The target was competence protein ComEA from Gammaproteobacteria, with this sequence: MIRTICLAALLTLGGMTAANDVASEPTVNINQADAATLAEALHGVGLARAEAIVRYREANGGFMTPEELANVSGIGLATVDRNQARIRVSDEE

The starting binder was a nanobody, numbered sequentially along its chain: EVQLVESGGGLVQAGESLRLSCAASGSTDSILTMGWYRQPPGKQREGVAAINYYGTKNYAESVKGRFAISKANAKNTVYLQMNSLRPEDTAVYYCKVSEEGAFYWGQGTQVTVSS

Predicted starting complex, target first:
Amino acid sequence: MIRTICLAALLTLGGMTAANDVASEPTVNINQADAATLAEALHGVGLARAEAIVRYREANGGFMTPEELANVSGIGLATVDRNQARIRVSDEE
Amino acid sequence: EVQLVESGGGLVQAGESLRLSCAASGSTDSILTMGWYRQPPGKQREGVAAINYYGTKNYAESVKGRFAISKANAKNTVYLQMNSLRPEDTAVYYCKVSEEGAFYWGQGTQVTVSS
């Protein structure tokens, strides 16, 4: 982060946090990131569950959809939905 | 529990087409995604195509434009239309069905593409 807030001008200015958009929020490729990175990027996913994600993808050929993250023990669909804007399955857009 | 029945594999020449089918039966009310993975000889299993509950389709980059996934919801059946097949598409193809907290693999069907 950055900014911030001081940015702009001190910030008296309106809109600083409103100027933040969802595109600035970090995303993570669940087929490539290591467990530490997954745990930092995915809300509600600690290191143990992040390690389970890595084990799952290595054993099962990766994820084709974000919803498949719910196949991992300890990760439910509510957790997937909470992280929808943060999950990528590939680096291509 | 979900049971999967795959069909449609075989031996074809490069440039030809095949269609794979996978019918899911049993407790199918909670299916989140259906899709296809493949395991080329001597390599790890890799994703090919998947379709989620909302009908959103995802493809591996290597098959985009050549393969098409579709689903017949009334039959809980997913299809993979494989066009313009190449020798590198040779693999055992597996159907996968995902639910919250569970996933199921088919027994696999061999696809062999000769040049």

Every structure and change in binding here was predicted by computer, and none was measured.

In the first trial, the predicted affinity conferred by N52L and K96Y trailed far behind that of the starting design. The binder's Lys96, in CDR3, had formed a salt bridge with the target's Glu68 and a hydrogen bond with its Tyr56, while Asn52, in CDR2, only grazed the target's Glu67. The variant could not be placed reliably, but removing a positive charge opposite Glu68 was a plausible cause.

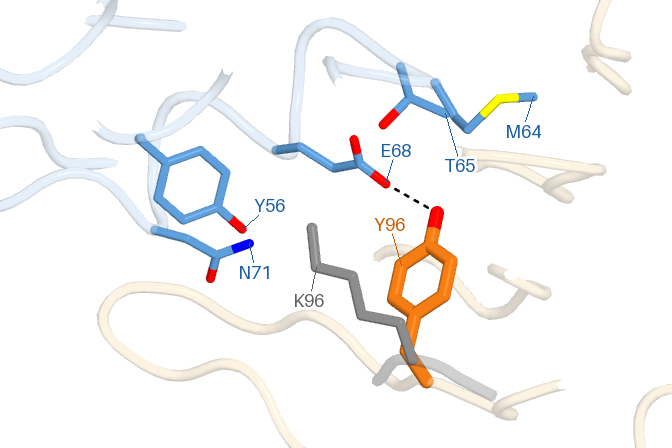
K96Y near the target's Tyr56 and Glu68, with the old side chain gray, the new one orange and target residues blue. These views use one predicted model apiece and draw its polar contacts as dashes; the text follows the consensus of the predictions, so the two can differ.

When we introduced S98T and F103M, both in CDR3, we saw much looser predicted binding. Ser98 had hydrogen-bonded to the target's Asn71, which threonine merely brushed. The Phe103 ring had rested against the target's Tyr56, Asn60 and Asn71, and flexible methionine no longer covered Asn71. The binder's Trp105 also lost its hydrogen bond to Asn60.

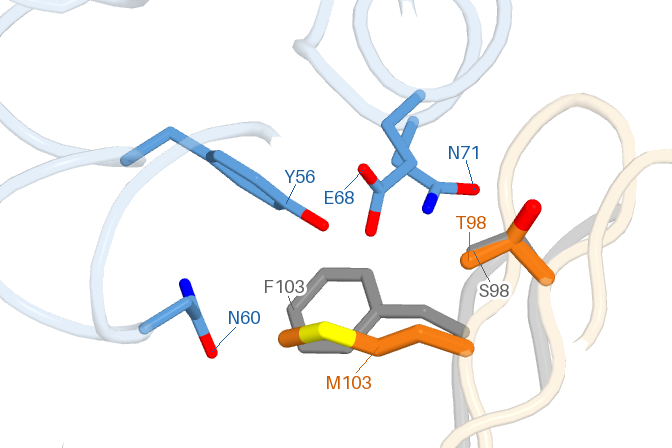
F103M and S98T with the target's Tyr56, Asn60, Glu68 and Asn71.

The N52D and F103P variant was thought to leave the binder far less able to bind. Aspartate brought a negative charge close to the target's Glu67, and proline kept only Asn71 from the ring's former patch. Repulsion and lost coverage may both have contributed.

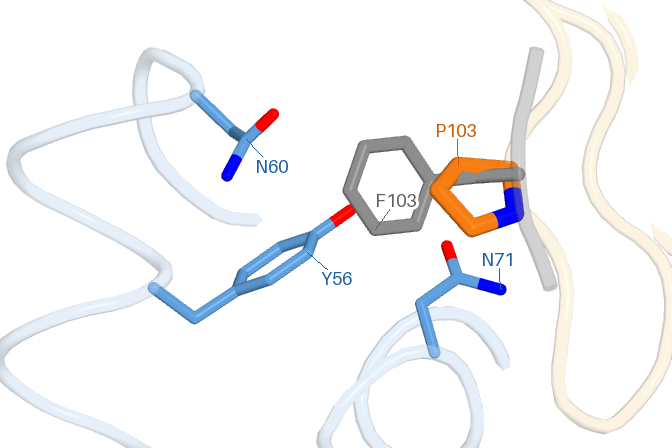
F103P beside the target's Tyr56, Asn60 and Asn71.

The thing to know about A50L, A102T and F103L was that together they greatly weakened the predicted interaction. Ala50, in CDR2, had sat against the target's Met64, and Ala102, in CDR3, had skimmed its Asn71. No dependable complex emerged, so crowding at Met64 and loss of the ring remained guesses.

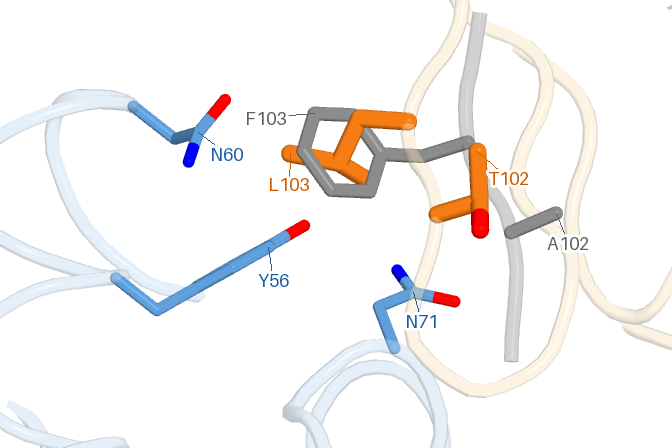
F103L and A102T with the target's Tyr56, Asn60 and Asn71.

The computed affinity conferred by E99Q and G101Q, in CDR3, exceeded that of the starting design. Gln101 kept glycine's backbone hydrogen bond to the target's Ala70 and added bonds to the backbone of Ala70, Val72, Gly74 and Ile75. An amide can both donate and accept hydrogen bonds, which suits an exposed loop backbone. Glu99 had hardly met the target, whereas Gln99 bonded to its Asn71 through the main chain. The pair was carried forward as the current lead.

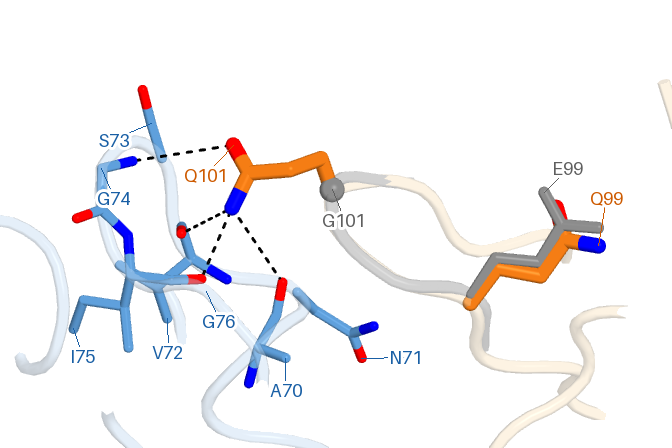
G101Q and E99Q along the target's stretch from Ala70 to Gly76.

On introducing A50Y and F103L, we saw modelled binding loosen sharply. The complex was again too uncertain to read. This trial also combined a bulkier residue opposite the target's Met64 with removal of the Phe103 ring, so those explanations stayed entangled.

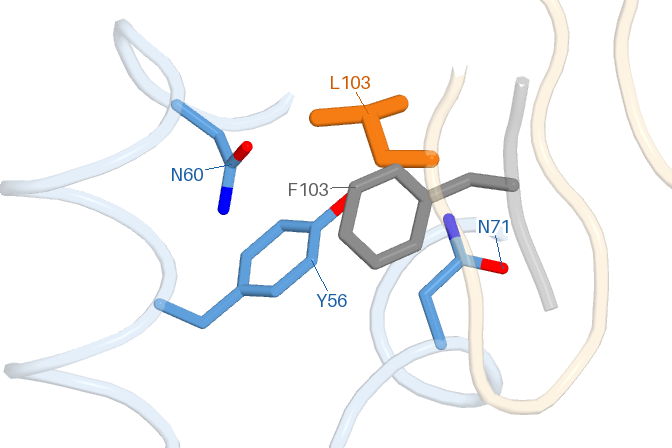
F103L near the target's Tyr56, Asn60 and Asn71.

The K57L and A102P variant was expected to leave the binder better able to bind, and it became the current lead. The contacts did not explain why. Position 57, in CDR2, had no lasting contact before or after, and Pro102 only grazed the target's Asn71, where alanine had made a backbone hydrogen bond. Proline may have stiffened CDR3 in a useful shape.

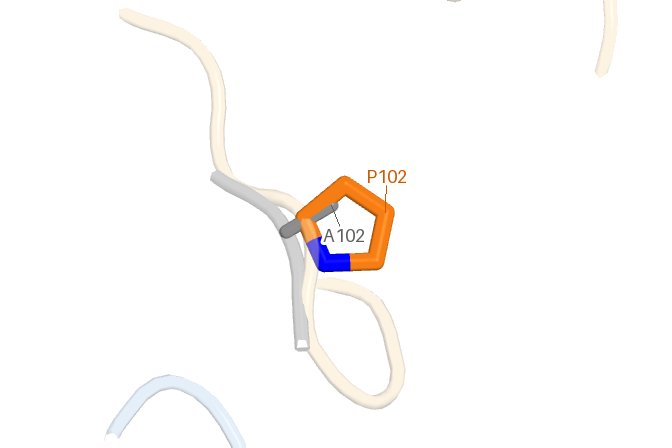
A102P, with no target residue near enough to be drawn.

What mattered about S98P, Q101H and F103Y was that they severely weakened the predicted interaction. No trustworthy pose remained. Proline lacked the Ser98 hydroxyl that had bonded to the target's Asn71, histidine replaced the amide reaching its loop backbone, and tyrosine added a hydroxyl to a well-seated ring. Any of these could have been responsible.

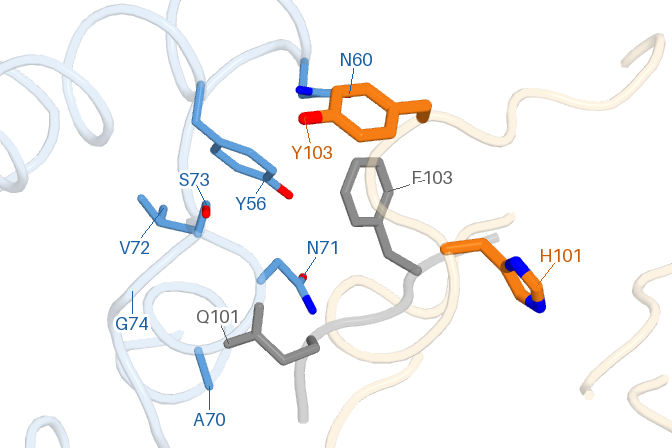
Q101H and F103Y, laid onto the earlier design's pose, with the target's Tyr56, Asn60 and Ala70 to Gly74.

The predicted affinity conferred by N58I and Q101M fell far short of the current lead's. In CDR2, Ile58 kept asparagine's contact with the target's Met64 and extended it to Thr65. Met101, however, lost the hydrogen bonds to Ala70 and Ile75 and only skimmed that target loop. Methionine is about as long as glutamine, suggesting that the polar tip was what counted.

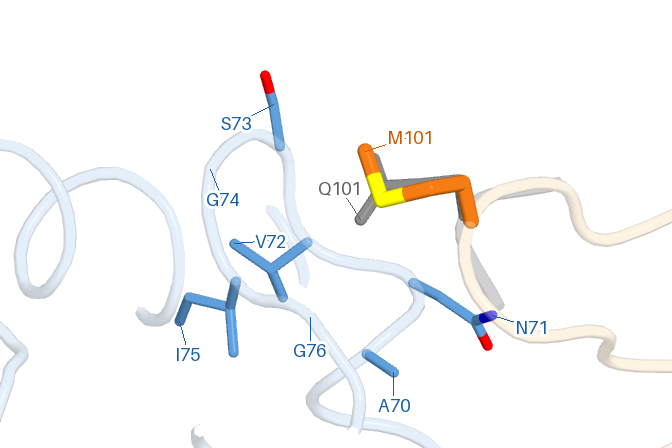
Q101M beside the target's stretch from Ala70 to Gly76.

When we introduced N52D and E100R, the model gave much looser binding. Asn52 by now hydrogen-bonded to the target's Glu67, and aspartate exchanged that bond for a likely repulsion. Glu100, in CDR3, had lain against the target's Gly76 and Leu77 and bonded to the Leu77 backbone. Arginine still touched Leu77 but lost that bond, perhaps because it cannot accept one from a backbone NH as a carboxylate can.

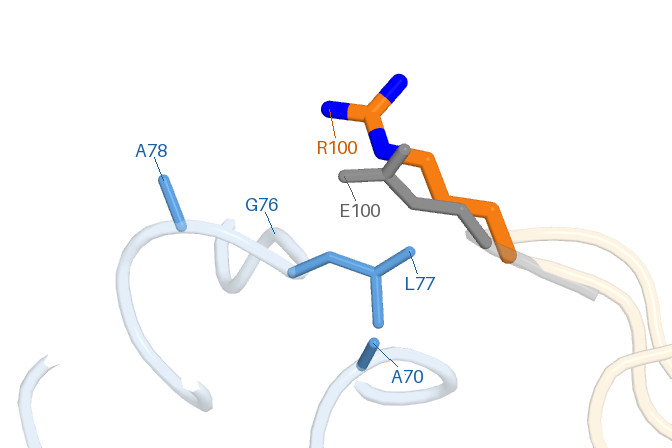
E100R with the target's Ala70, Gly76, Leu77 and Ala78.

The L32G and P102L variant was thought to leave the binder less able to bind. Leu32, in CDR1, had made a hydrophobic contact with the target's Leu77, which glycine gave up. The binder's Glu100 lost hold of Leu77 too, hinting that Leu32 helped support it. Leu102 made a backbone hydrogen bond to the target's Asn71, but Gln99 lost its own.

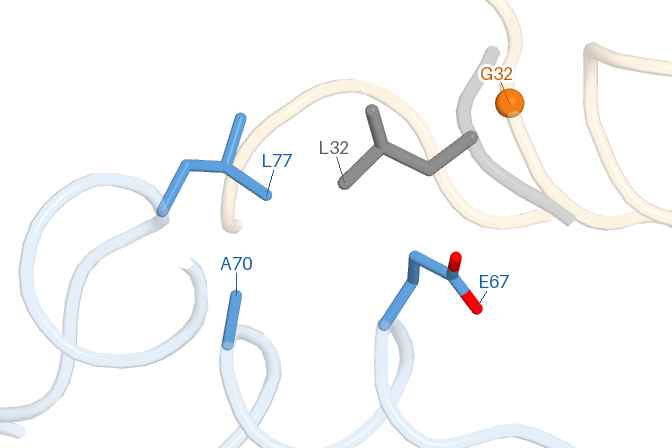
L32G near the target's Glu67, Ala70 and Leu77.

The point about E100Q and P102F was that they weakened the computed interaction. Gln100 stayed against the target's Leu77 but lost the bond to its backbone and the contact with Gly76, although Phe102 made a backbone bond to Asn71. So conservative a swap suggested that the charge of Glu100 mattered, though removing the proline may also have cost something.

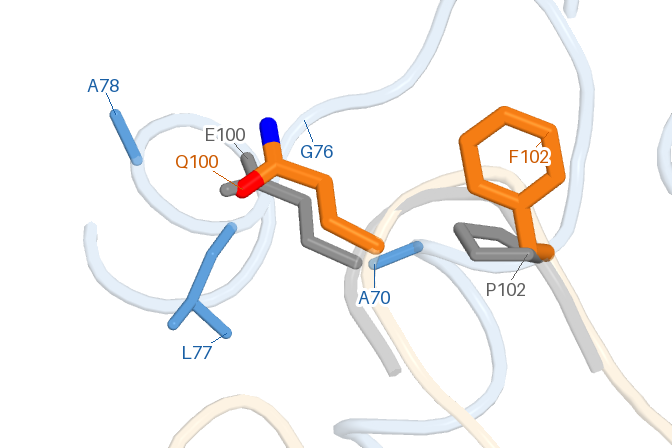
E100Q and P102F with the target's Ala70, Gly76, Leu77 and Ala78.

The modelled affinity conferred by K96Y, E100V and F103L trailed the current lead's by a wide margin. Tyr96 hydrogen-bonded to the target's Glu68 but could not replace the salt bridge, and the binder's Tyr37 lost its bond to that glutamate. Val100 touched the target's Leu77 without bonding to it, and Leu103 scarcely reached the patch that phenylalanine had covered.

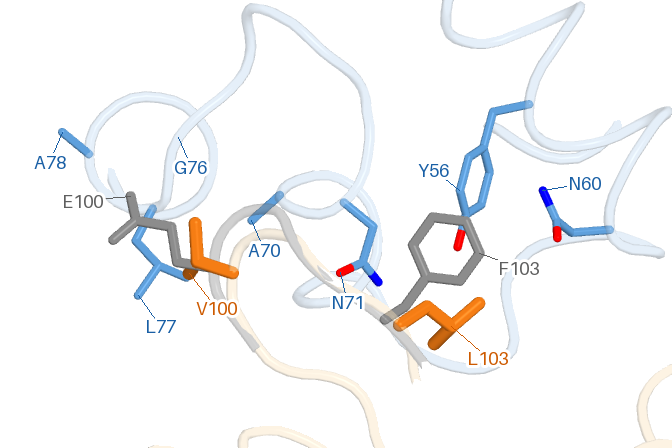
E100V and F103L with the target's Tyr56, Asn60, Asn71 and Leu77.

Introducing L32N, A50I and Y59R gave far looser predicted binding. Asparagine put a polar group opposite the target's Leu77, while isoleucine added bulk by its Met64, which the binder's Tyr59, in CDR2, had only brushed. Without a credible complex, neither suspicion could be checked.

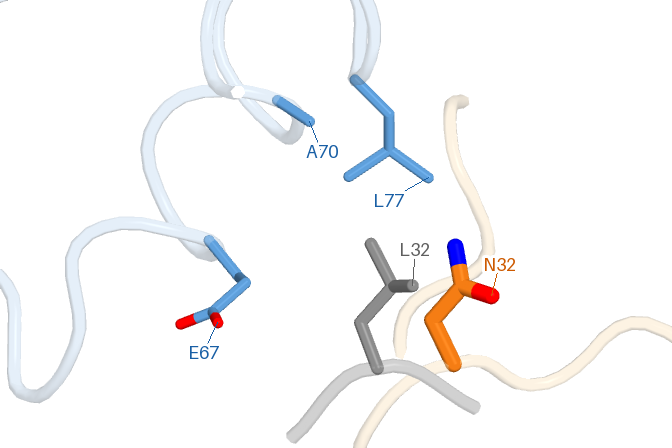
L32N beside the target's Glu67, Ala70 and Leu77.

The N58K, K96R and F103L variant was expected to leave the binder much less able to bind. It found no reliable placement. Arginine preserved the charge facing the target's Glu68 but changed its shape, lysine brought a charge beside the hydrophobic Met64, and the Phe103 ring was gone again. This trial therefore could not show whether arginine alone would serve.

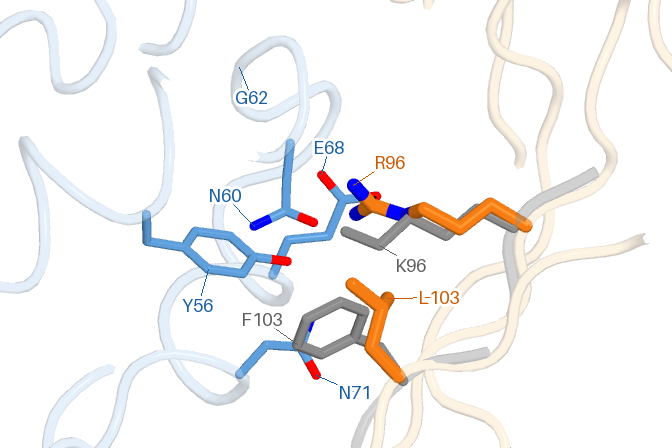
K96R and F103L with the target's Tyr56, Asn60, Glu68 and Asn71.

The thing to know about T33V, Y53R and N58S was that they strengthened the predicted interaction, and they were kept in the current lead. Ser58 retained the contact with the target's Met64 and added a hydrogen bond to its backbone, a plausible source of the gain. Val33, in CDR1, stayed against the target's Thr65 but gave up threonine's hydrogen bond there and its contact with Glu68. Arg53, in CDR2, just reached the target's Leu77, where tyrosine had made no stable contact.

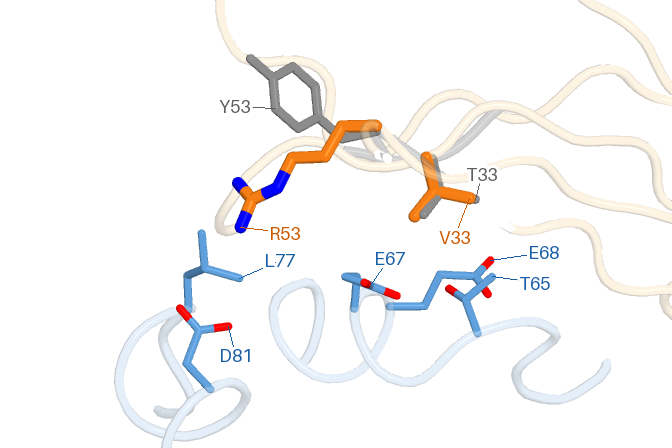
T33V and Y53R with the target's Thr65, Glu67, Glu68, Leu77 and Asp81.

The computed affinity conferred by L32F, S98V and E100S lay far below the current lead's. Phe32 still met the target's Leu77, but Val98 could only lean on Asn71 without a hydrogen bond, and the short Ser100 lost contact altogether. Neighboring CDR3 residues lost backbone bonds to the target's Ala70 and Asn71, suggesting that the loop had shifted.

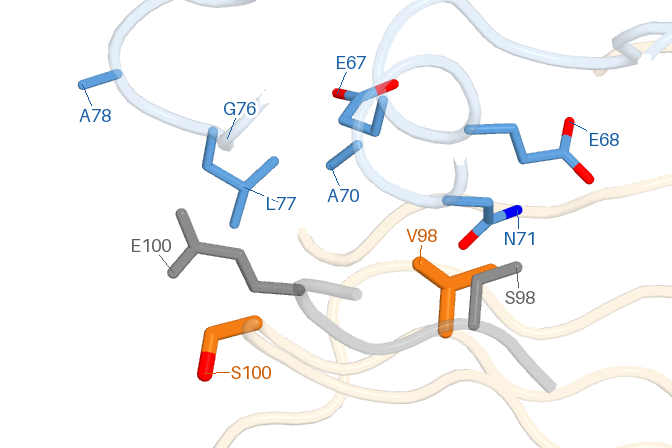
E100S and S98V with the target's Glu68, Asn71, Gly76 and Leu77.

When we introduced Y54G, E100T and F103D, predicted binding became much looser. Position 54, in CDR2, made no sustained contact either way. Thr100 traded the bond to the target's Leu77 for a backbone bond to Asn71, and Asp103 hydrogen-bonded to Tyr56 but left Asn60 uncovered. The binder's Gln101 lost its bonds to the target's Ala70 and Ile75, so the new polar contacts apparently came at too high a price.

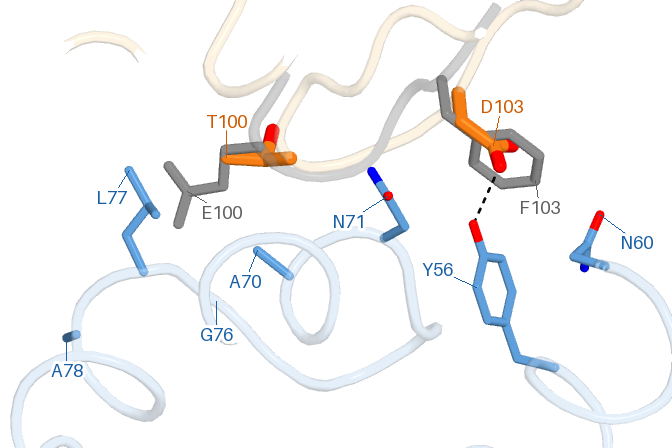
E100T and F103D with the target's Tyr56, Asn60, Asn71 and Leu77.

The R53H and F103N variant was thought to leave the binder far less able to bind. His53 gave up only a marginal touch on the target's Leu77, whereas Asn103 lost Tyr56 and Asn60, keeping just Asn71. Hydrogen bonds were gained and lost elsewhere, but the missing ring seemed the likelier cause.

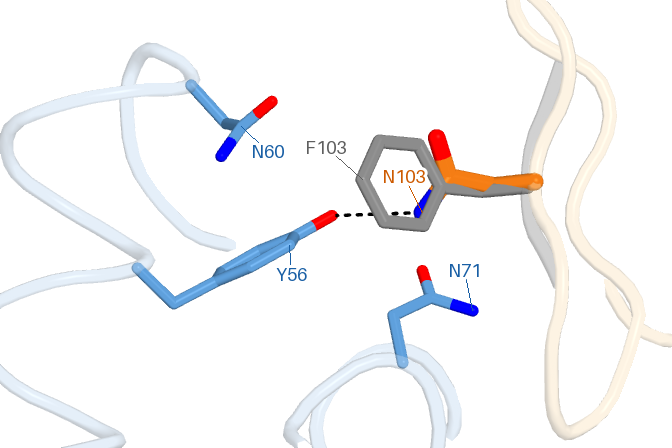
F103N near the target's Tyr56, Asn60 and Asn71.

The best design overall came from the sixteenth trial and carried T33V, Y53R, K57L, N58S, E99Q, G101Q and A102P. It was predicted to bind far better than the starting design, with a confidently modelled interface, and had this sequence: EVQLVESGGGLVQAGESLRLSCAASGSTDSILVMGWYRQPPGKQREGVAAINRYGTLSYAESVKGRFAISKANAKNTVYLQMNSLRPEDTAVYYCKVSQEQPFYWGQGTQVTVSS

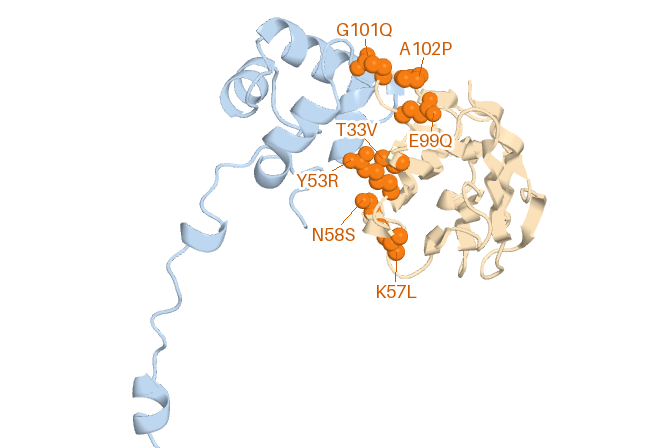
The final complex, with the target pale blue, the binder pale orange and the side chains that differ from the start as orange spheres.

Since mutations always came in groups, the lessons for single positions were inferences. The predictions favored an interface carried mainly by CDR3. There, the binder's Lys96 supplied a positive charge for the target's Glu68, Ser98 a small hydroxyl for Asn71, Glu100 a carboxylate by the Leu77 backbone, and Gln101 an amide for the loop backbone from Ala70 to Ile75. Phe103 laid a flat aromatic ring across the target's Tyr56, Asn60 and Asn71, and Pro102 possibly steadied the arrangement.

Around that core, the predictions favored a hydrophobic residue at binder position 32 against the target's Leu77, a small Ala50 and a hydrogen-bonding Ser58 by its Met64, and a neutral Asn52 facing its Glu67. The binder's framework Tyr37 and Trp105, never mutated, met the target's Glu68 and Asn60 respectively. The changes to avoid, by these predictions, were bulk at binder position 50, a negative charge at 52, loss of the polar groups at 96, 98, 100 and 101, and replacement of Phe103, since every variant lacking it fared far worse.